# Fitting an antibody to an arginine-rich site

A loop arginine, surrounded by residues from both antibody chains, is the most distinctive feature of this site. It belongs to the target, a UbiC transcription regulator-associated domain-containing protein from Devosiaceae.

Target sequence: MAADSEGWGMGLQFEVVDLRTDLICASEMVEGAASPEEAARRVLGIDVFRSGKRQDLVARVYWQRRGEPKNMVRLYSRPYFQ

Starting antibody Fv: VH: QVQLQESGPGLVKPSETLSLTCTVSGFSMTNFELHWVRQAPGKGLEWLGVILYDGKTYYNTPFTSRLTISVDTSKNQFSLKLSSVTAADTAVYYCAREDITYLEHWGQGTLVTVSS VL: EIVLTQSPDFQSVTPKEKVTITCRASQSVRKWLHWYQQKPDQSPKLLIKHASLLQSGIPSRFSGSGSGTDFTLTINSLEAEDAATYYCQQDYDDKFTFGQGTKLEIK

Predicted structure:
Amino acid sequence: MAADSEGWGMGLQFEVVDLRTDLICASEMVEGAASPEEAARRVLGIDVFRSGKRQDLVARVYWQRRGEPKNMVRLYSRPYFQ
Amino acid sequence: QVQLQESGPGLVKPSETLSLTCTVSGFSMTNFELHWVRQAPGKGLEWLGVILYDGKTYYNTPFTSRLTISVDTSKNQFSLKLSSVTAADTAVYYCAREDITYLEHWGQGTLVTVSS
Amino acid sequence: EIVLTQSPDFQSVTPKEKVTITCRASQSVRKWLHWYQQKPDQSPKLLIKHASLLQSGIPSRFSGSGSGTDFTLTINSLEAEDAATYYCQQDYDDKFTFGQGTKLEIK
């Protein structure tokens, strides 16, 4: 039995807003991800990056620990250096 | 309730710097992209620029040398500075919040006149 | 720069009639096109997002269609309060642009 890894908010929920679909910005709740990138990867099925061009913008990910401000990142399907 | 309100001087002299502040409430500035849009009297909407949640900025091409957008999260404010103004910069200036990819929330707008 | 060209620039219309406004983009913006209504002395108000999705609180007589480069805003059975200027706007690019606007007046 391995202990859960220390990472982004053990037991934390991530709300992943998928921006790629022709269906409007549906959100999915993801539990147990170590990072917003991992949460997005589970929903989108692709690798994602913290920076890029807007044409490559594929997700917004939100999370909030109790009593703390809400956090958000934008995630891209291709990094800037392409 | 989400609110945005523009403030600043209504009259600015040519060649000086136009400076406006948008005071926000009802949301965290670090979770949204914040925009400036203007409208010259009798004309259409003109996008000026945006500041992203992480502080990165994008400016409309004609304004890249004159425009600065900045944020002060401790005051719930973001601001616009437009240098070297002329009469062509006379307009109603709006601040707006980008929700998920569109501009859902707008301030009331403030008229700035550039005149001697 | 992505240029949005609206048609017509101006239209005088009779209540209860159907109104169609078009927006053409100089390159594909996929579905990243939005429609706004602006009444005199008011801020713009979001009507349609992502080409076809009606914003909450907007009457169902408004609808949008299109993708890529050609987009349409339709007002089915025009009401007097629909007299306003309408703008399309794209956010496919990091630099946003608006169409030049279409002014609707009531006959």

All structures and outcomes here are a structural model's predictions, plausible but untested by experiment. Numbering is sequential along each chain; antibody residues are marked VH or VL, and unmarked residues are the target's.

That arginine, R54, initially forms salt bridges with VH E98 and VL D91, while R60 and R74, both on strands, pair with VH E33. Each variant is made from and compared with the parent, the best design so far.

## 1. VH Y53D + VL Y92M

Problem: VH Y53 in CDR-H2 lies against M72, V73 and R74, hydrogen-bonding to the R74 backbone. VL Y92 in CDR-L3 rests on Q55. What does replacing both tyrosines do?

Solution: The variant is a far poorer predicted binder, with no reliable placement. Losing the ring that covers the strand may matter, though neither mutation is isolated.

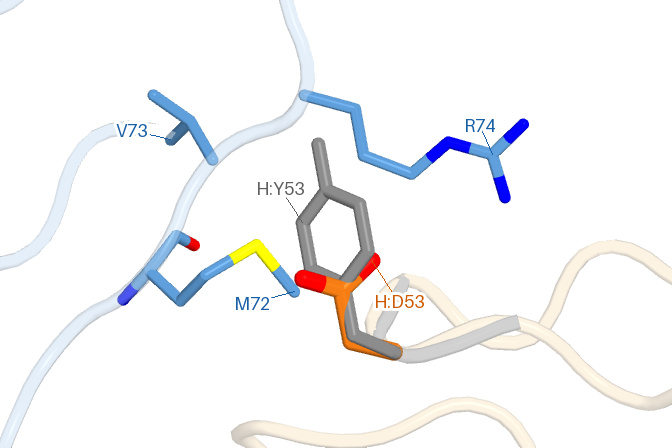
VH Y53D overlaid on the parent's pose, with the old side chain gray, the new orange, and target M72, V73 and R74 blue. Dashes in these pictures mark polar contacts in a single prediction; the text follows the consensus of the predictions, so the two can differ.

## 2. VH I100F

Problem: VH I100 in CDR-H3 touches C25. How does phenylalanine compare?

Solution: Binding is far less likely by the model, which finds no convincing arrangement. The rigid ring is probably too bulky here.

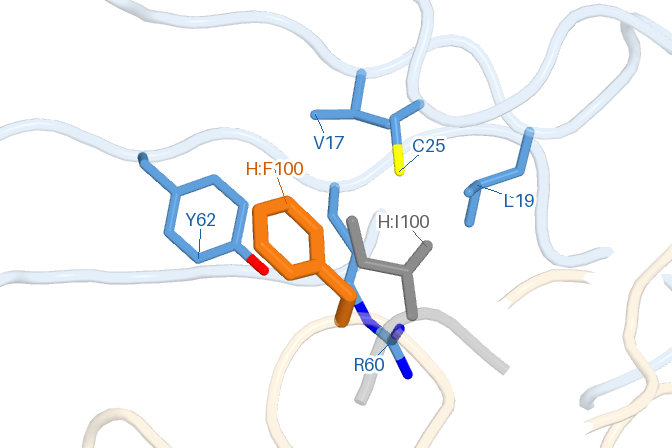
VH I100F with V17, L19, C25, R60 and Y62.

## 3. VH Y53L + VL D94G

Problem: VH Y53 covers M72 through R74, while VL D94 in CDR-L3 touches R54 and hydrogen-bonds to its backbone. What follows from leucine and glycine?

Solution: A much poorer predicted binder results, its pose uncertain. Leucine lacks tyrosine's flat face and hydroxyl, and glycine has no side chain; either loss could be responsible.

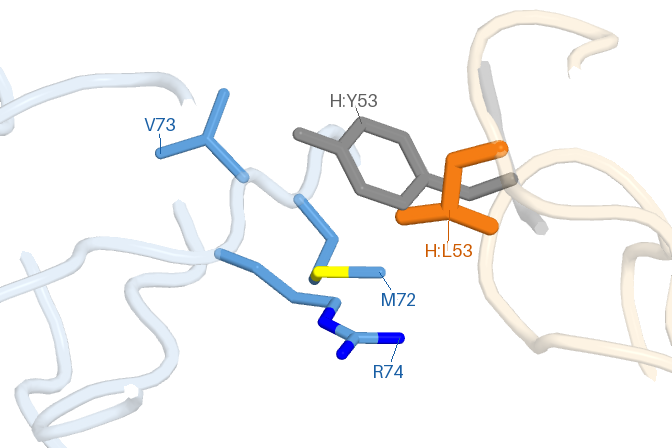
VH Y53L on the parent's pose, beside M72, V73 and R74.

## 4. VL Y92H

Problem: VL Y92 leans on Q55. Does histidine change the prediction?

Solution: The variant is about as likely to bind, by the model, so the parent stays. VL H92 makes a backbone-to-backbone hydrogen bond with Q55, and VH contacts with R60 rearrange. Tyrosine itself appears dispensable here.

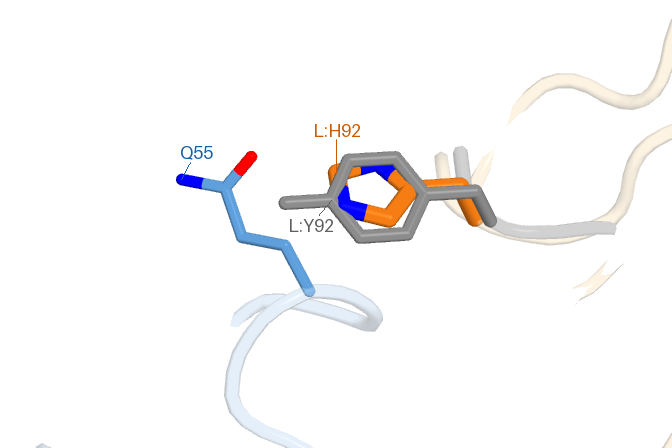
VL Y92H beside Q55.

## 5. VL H50L + VL F96Y

Problem: VL H50 in CDR-L2 grazes C25, and VL F96 in CDR-L3 presses against R54. How does this pair fare?

Solution: The model rates it far less likely to bind and cannot place it reliably. The added hydroxyl might crowd R54, but losing the histidine could also contribute.

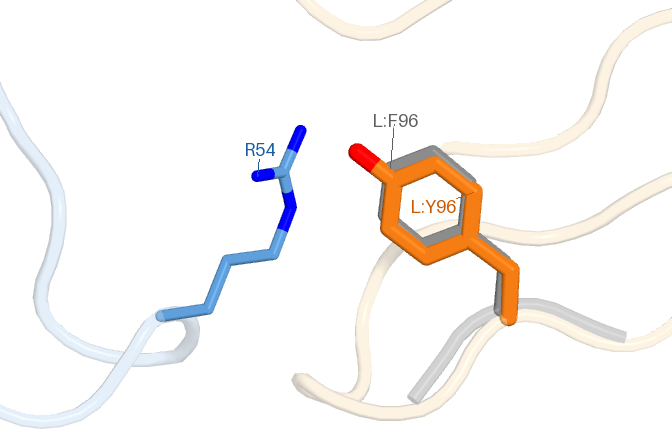
VL F96Y on the parent's pose, beside R54.

## 6. VL D93E

Problem: VL D93 in CDR-L3 only brushes R54. What does a longer acid do?

Solution: It makes a poorer predicted binder. Glutamate still just brushes R54, but the pose shifts: VL W32 meets R54 and L57, while VH N31 loses R60 and M72. The extra length may disturb the fit indirectly.

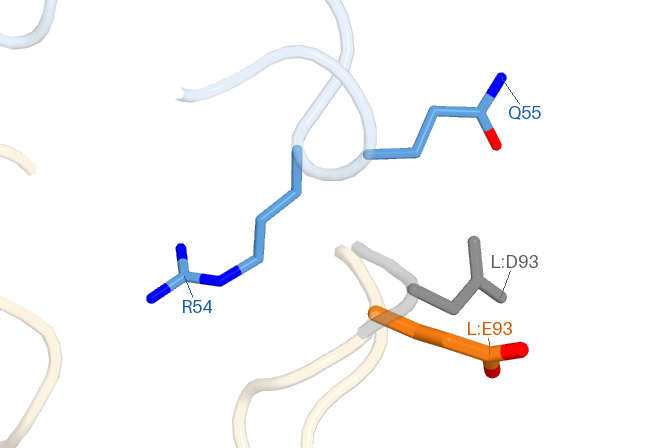
VL D93E with R54 and Q55.

## 7. VH E33D + VL W32R

Problem: VH E33 in CDR-H1 forms salt bridges with R60 and R74; VL W32 in CDR-L1 skims L19. What comes of a shorter acid and a new arginine?

Solution: This is a better predicted binder and becomes the parent. VH D33 keeps the bridges, VH E98 gains one to R60, and VH T101 reaches L19, although VH N31 loses R60 and M72. The shorter acid may let CDR-H3 settle closer. However, neither mutation is tested alone, and VL R32 puts a like charge near R54.

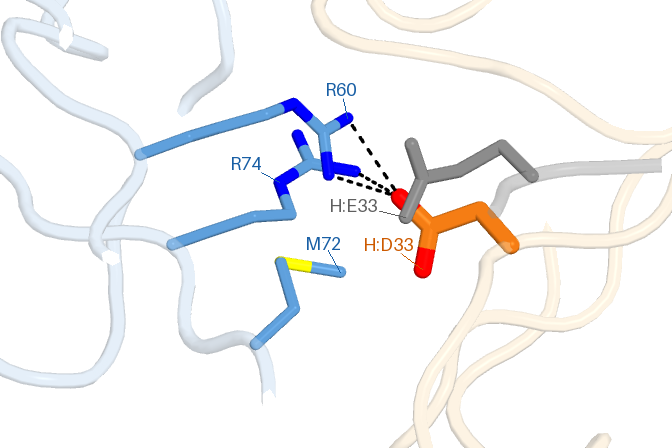
VH E33D with R60, M72 and R74.

## 8. VL Y92T + VL D94N

Problem: VL Y92 contacts Q55, while VL D94 holds R54 and now also pairs with R74. How do threonine and asparagine compare?

Solution: By the model, the variant is much less likely to bind, and its position is unresolved. Removing a ring and a charge together may undermine how CDR-L3 fits around R54 and Q55.

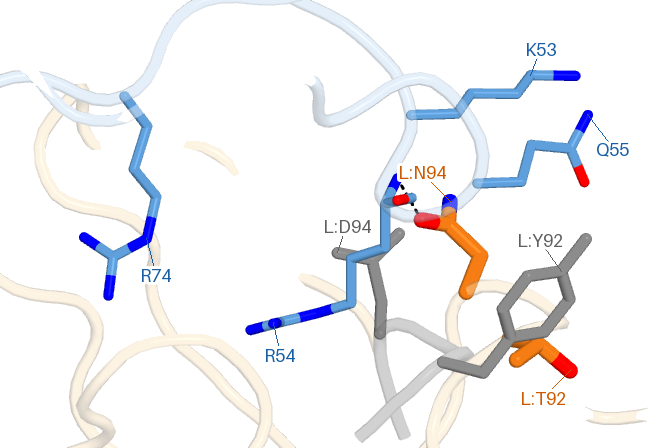
VL Y92T + VL D94N with K53, R54, Q55 and R74.

## 9. VH E98H + VL L53D

Problem: VH E98 in CDR-H3 bridges R54 and R60; VL L53 in CDR-L2 lightly touches I24 and C25. What happens when both change?

Solution: The result is a far poorer predicted binder without a dependable pose. Removing the acid between the arginines is the likelier cause, though the VL mutation may share responsibility.

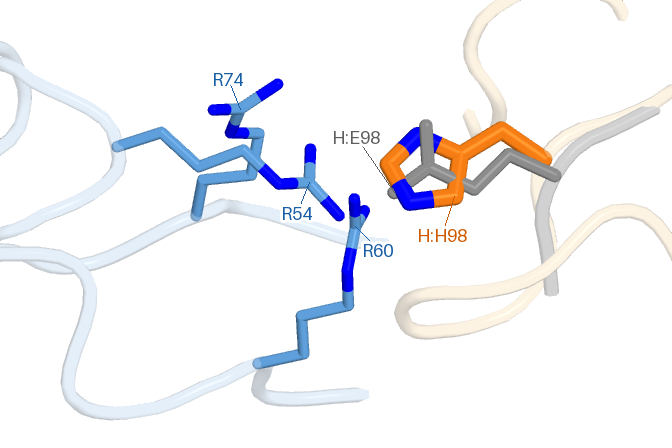
VH E98H on the parent's pose, with R54, R60 and R74.

## 10. VH D33K + VL R30W

Problem: VH D33 pairs with R60 and R74, and VL R30 in CDR-L1 hydrogen-bonds to the R20 backbone. What do lysine and tryptophan bring?

Solution: Modelled binding becomes far less likely, and no clear pose emerges. Lysine probably repels the arginines that aspartate attracts; tryptophan's share is unknown.

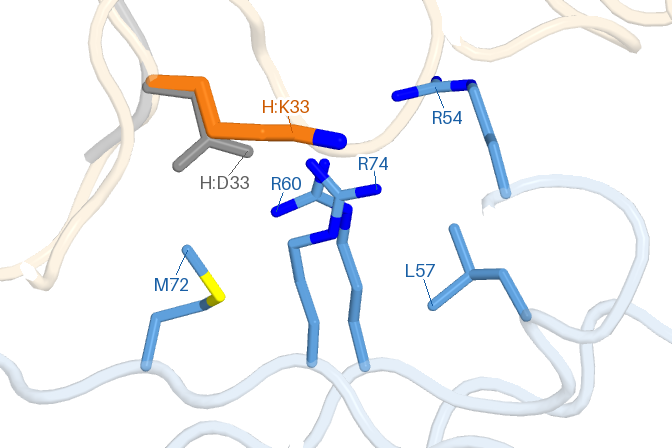
VH D33K on the parent's pose, with R54, R60 and R74.

## 11. VH T101K

Problem: VH T101 in CDR-H3 sits against L19. How does lysine fare there?

Solution: It gives a much poorer predicted binder that cannot be placed with confidence. A long, positive side chain likely suits neither hydrophobic L19 nor the nearby arginines.

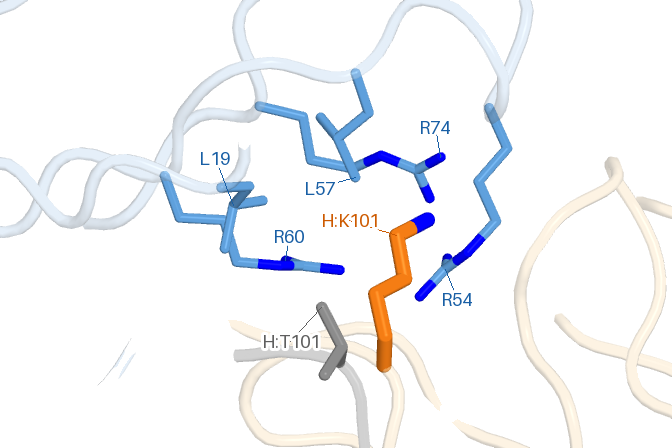
VH T101K on the parent's pose, with L19, R54 and R60.

## 12. VL D93A

Problem: VL D93 makes glancing contact with R54 and Q55. What does trimming it to alanine do?

Solution: The variant is a comparable predicted binder, and the parent stays. Alanine still grazes R54, while VL D94 loses its salt bridge to R74. Neither that bridge nor the VL D93 charge seems essential.

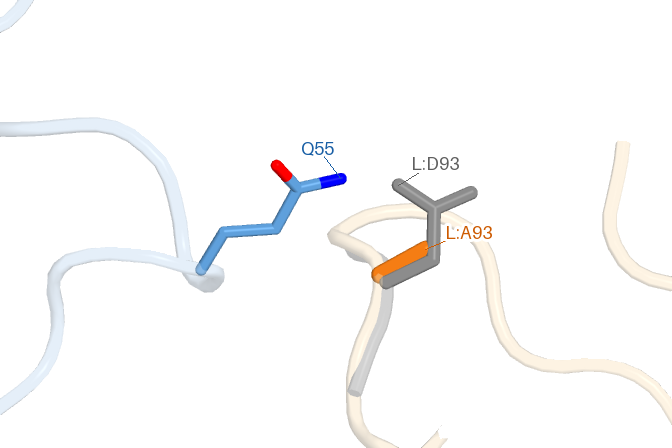
VL D93A beside Q55.

## 13. VH N31E + VL F96N

Problem: VH N31 in CDR-H1 touches K70 and N71, hydrogen-bonding to the K70 backbone. VL F96 lies against R54. What is the effect of mutating both?

Solution: Binding is much less likely, by the model, with no trustworthy pose. R54 may miss its aromatic neighbour, or glutamate may fit the K70 loop badly.

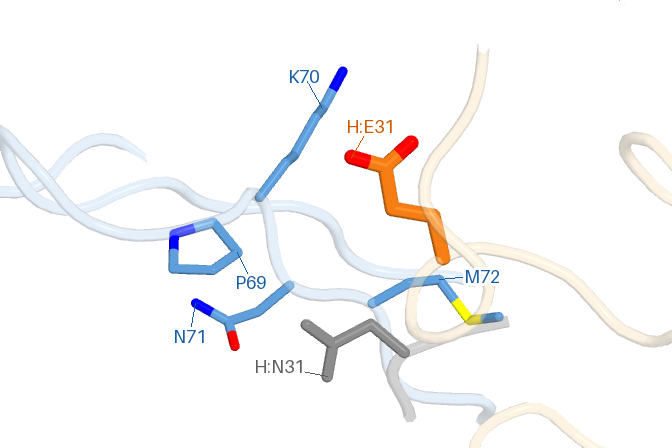
VH N31E with P69, K70, N71 and M72.

## 14. VH S28Y + VH N31D

Problem: In CDR-H1, VH S28 touches P69 and VH N31 bonds to the K70 backbone. How do tyrosine and aspartate fare?

Solution: Together they make a poorer predicted binder. VH Y28 finds no lasting contact, and VH D31 only skims K70 through M72. Aspartate lacks asparagine's hydrogen-bond donor, which may explain part of the decline.

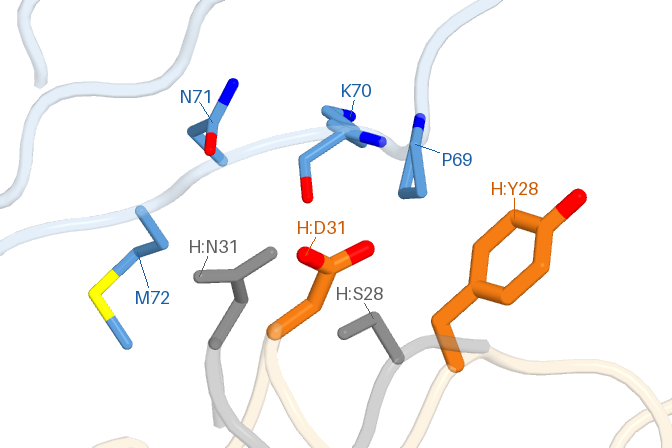
VH S28Y + VH N31D with P69, K70, N71 and M72.

## 15. VH I100L

Problem: VH I100 now hydrogen-bonds through its backbone to R60 and Y62. Does its isomer, leucine, behave differently?

Solution: The variant is more likely to bind, by the model, and becomes the parent. VH L100 nestles against V17 and L19, VH T101 trades L19 for a backbone hydrogen bond to R54, and VH N31 regains M72. Branching farther from the backbone apparently suits this hydrophobic patch.

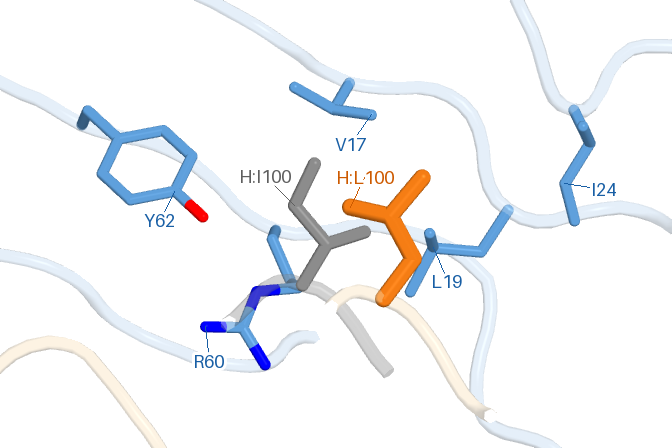
VH I100L with V17, L19, I24, R60 and Y62.

## 16. VH T30R + VH T101V

Problem: VH T30 in CDR-H1 hardly reaches K70 and M72, and the VH T101 backbone bonds to R54. What does replacing both threonines do?

Solution: A better predicted binder emerges as the new parent. VH R30 lies against P69 and hydrogen-bonds to N71 and the K70 backbone. VH V101 keeps the R54 bond and adds L19. Arginine's reach and valine's nonpolar surface could each help.

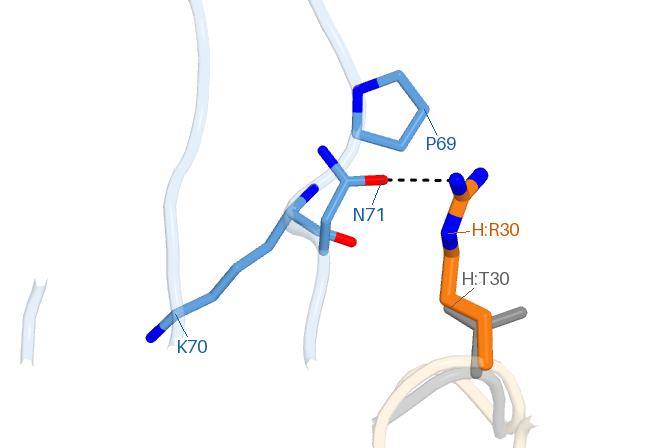
VH T30R with P69, K70 and N71.

## 17. VH R30D + VL D91Q

Problem: VH R30 engages P69 through N71, while VL D91 in CDR-L3 holds R54 by a salt bridge and a backbone hydrogen bond. What follows from aspartate and glutamine?

Solution: The model finds this variant far less likely to bind and leaves its pose unsettled. Aspartate is short and glutamine is neutral, so both sets of contacts may suffer.

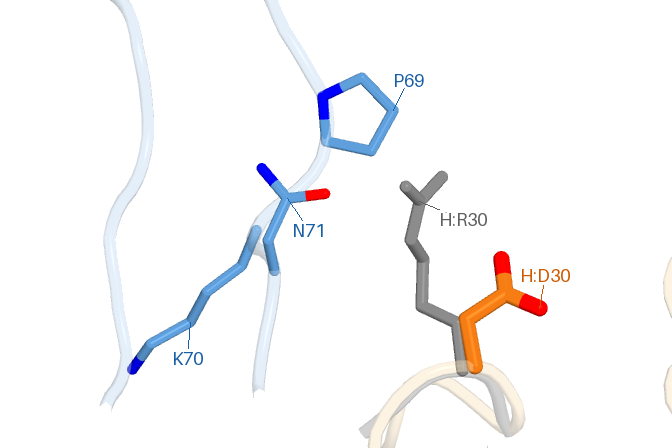
VH R30D on the parent's pose, with P69, K70 and N71.

## What this target wants

The best design is variant 16, carrying VH T30R + VH E33D + VH I100L + VH T101V + VL W32R. It is a far better predicted binder than the start, with a confidently modelled interface.

Final sequence: VH: QVQLQESGPGLVKPSETLSLTCTVSGFSMRNFDLHWVRQAPGKGLEWLGVILYDGKTYYNTPFTSRLTISVDTSKNQFSLKLSSVTAADTAVYYCAREDLVYLEHWGQGTLVTVSS VL: EIVLTQSPDFQSVTPKEKVTITCRASQSVRKRLHWYQQKPDQSPKLLIKHASLLQSGIPSRFSGSGSGTDFTLTINSLEAEDAATYYCQQDYDDKFTFGQGTKLEIK

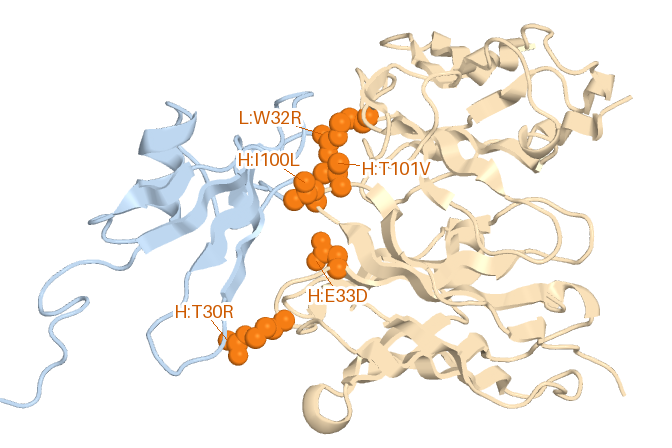
The final complex, with the target pale blue, the antibody pale orange and mutated side chains as orange spheres.

The predictions favor acids facing the target's arginines: VH D33 for R60 and R74, VH E98 for R54 and R60, and VL D91 and VL D94 around R54. They also favor aromatic rings alongside, with VH Y53 over M72 through R74 and VL F96 against R54. Medium-sized aliphatic side chains, VH L100 and VH V101, suit the patch of V17, L19 and C25, while the hydrogen-bond donors VH R30 and VH N31 suit P69 through M72. Most of these preferences are inferred from paired mutations.

VL Y92H and VL D93A appear tolerated. The predictions argue most directly against phenylalanine at VH 100, lysine at VH 101 and a longer acid at VL 93, and more broadly against removing or reversing the charges that meet R54, R60 and R74.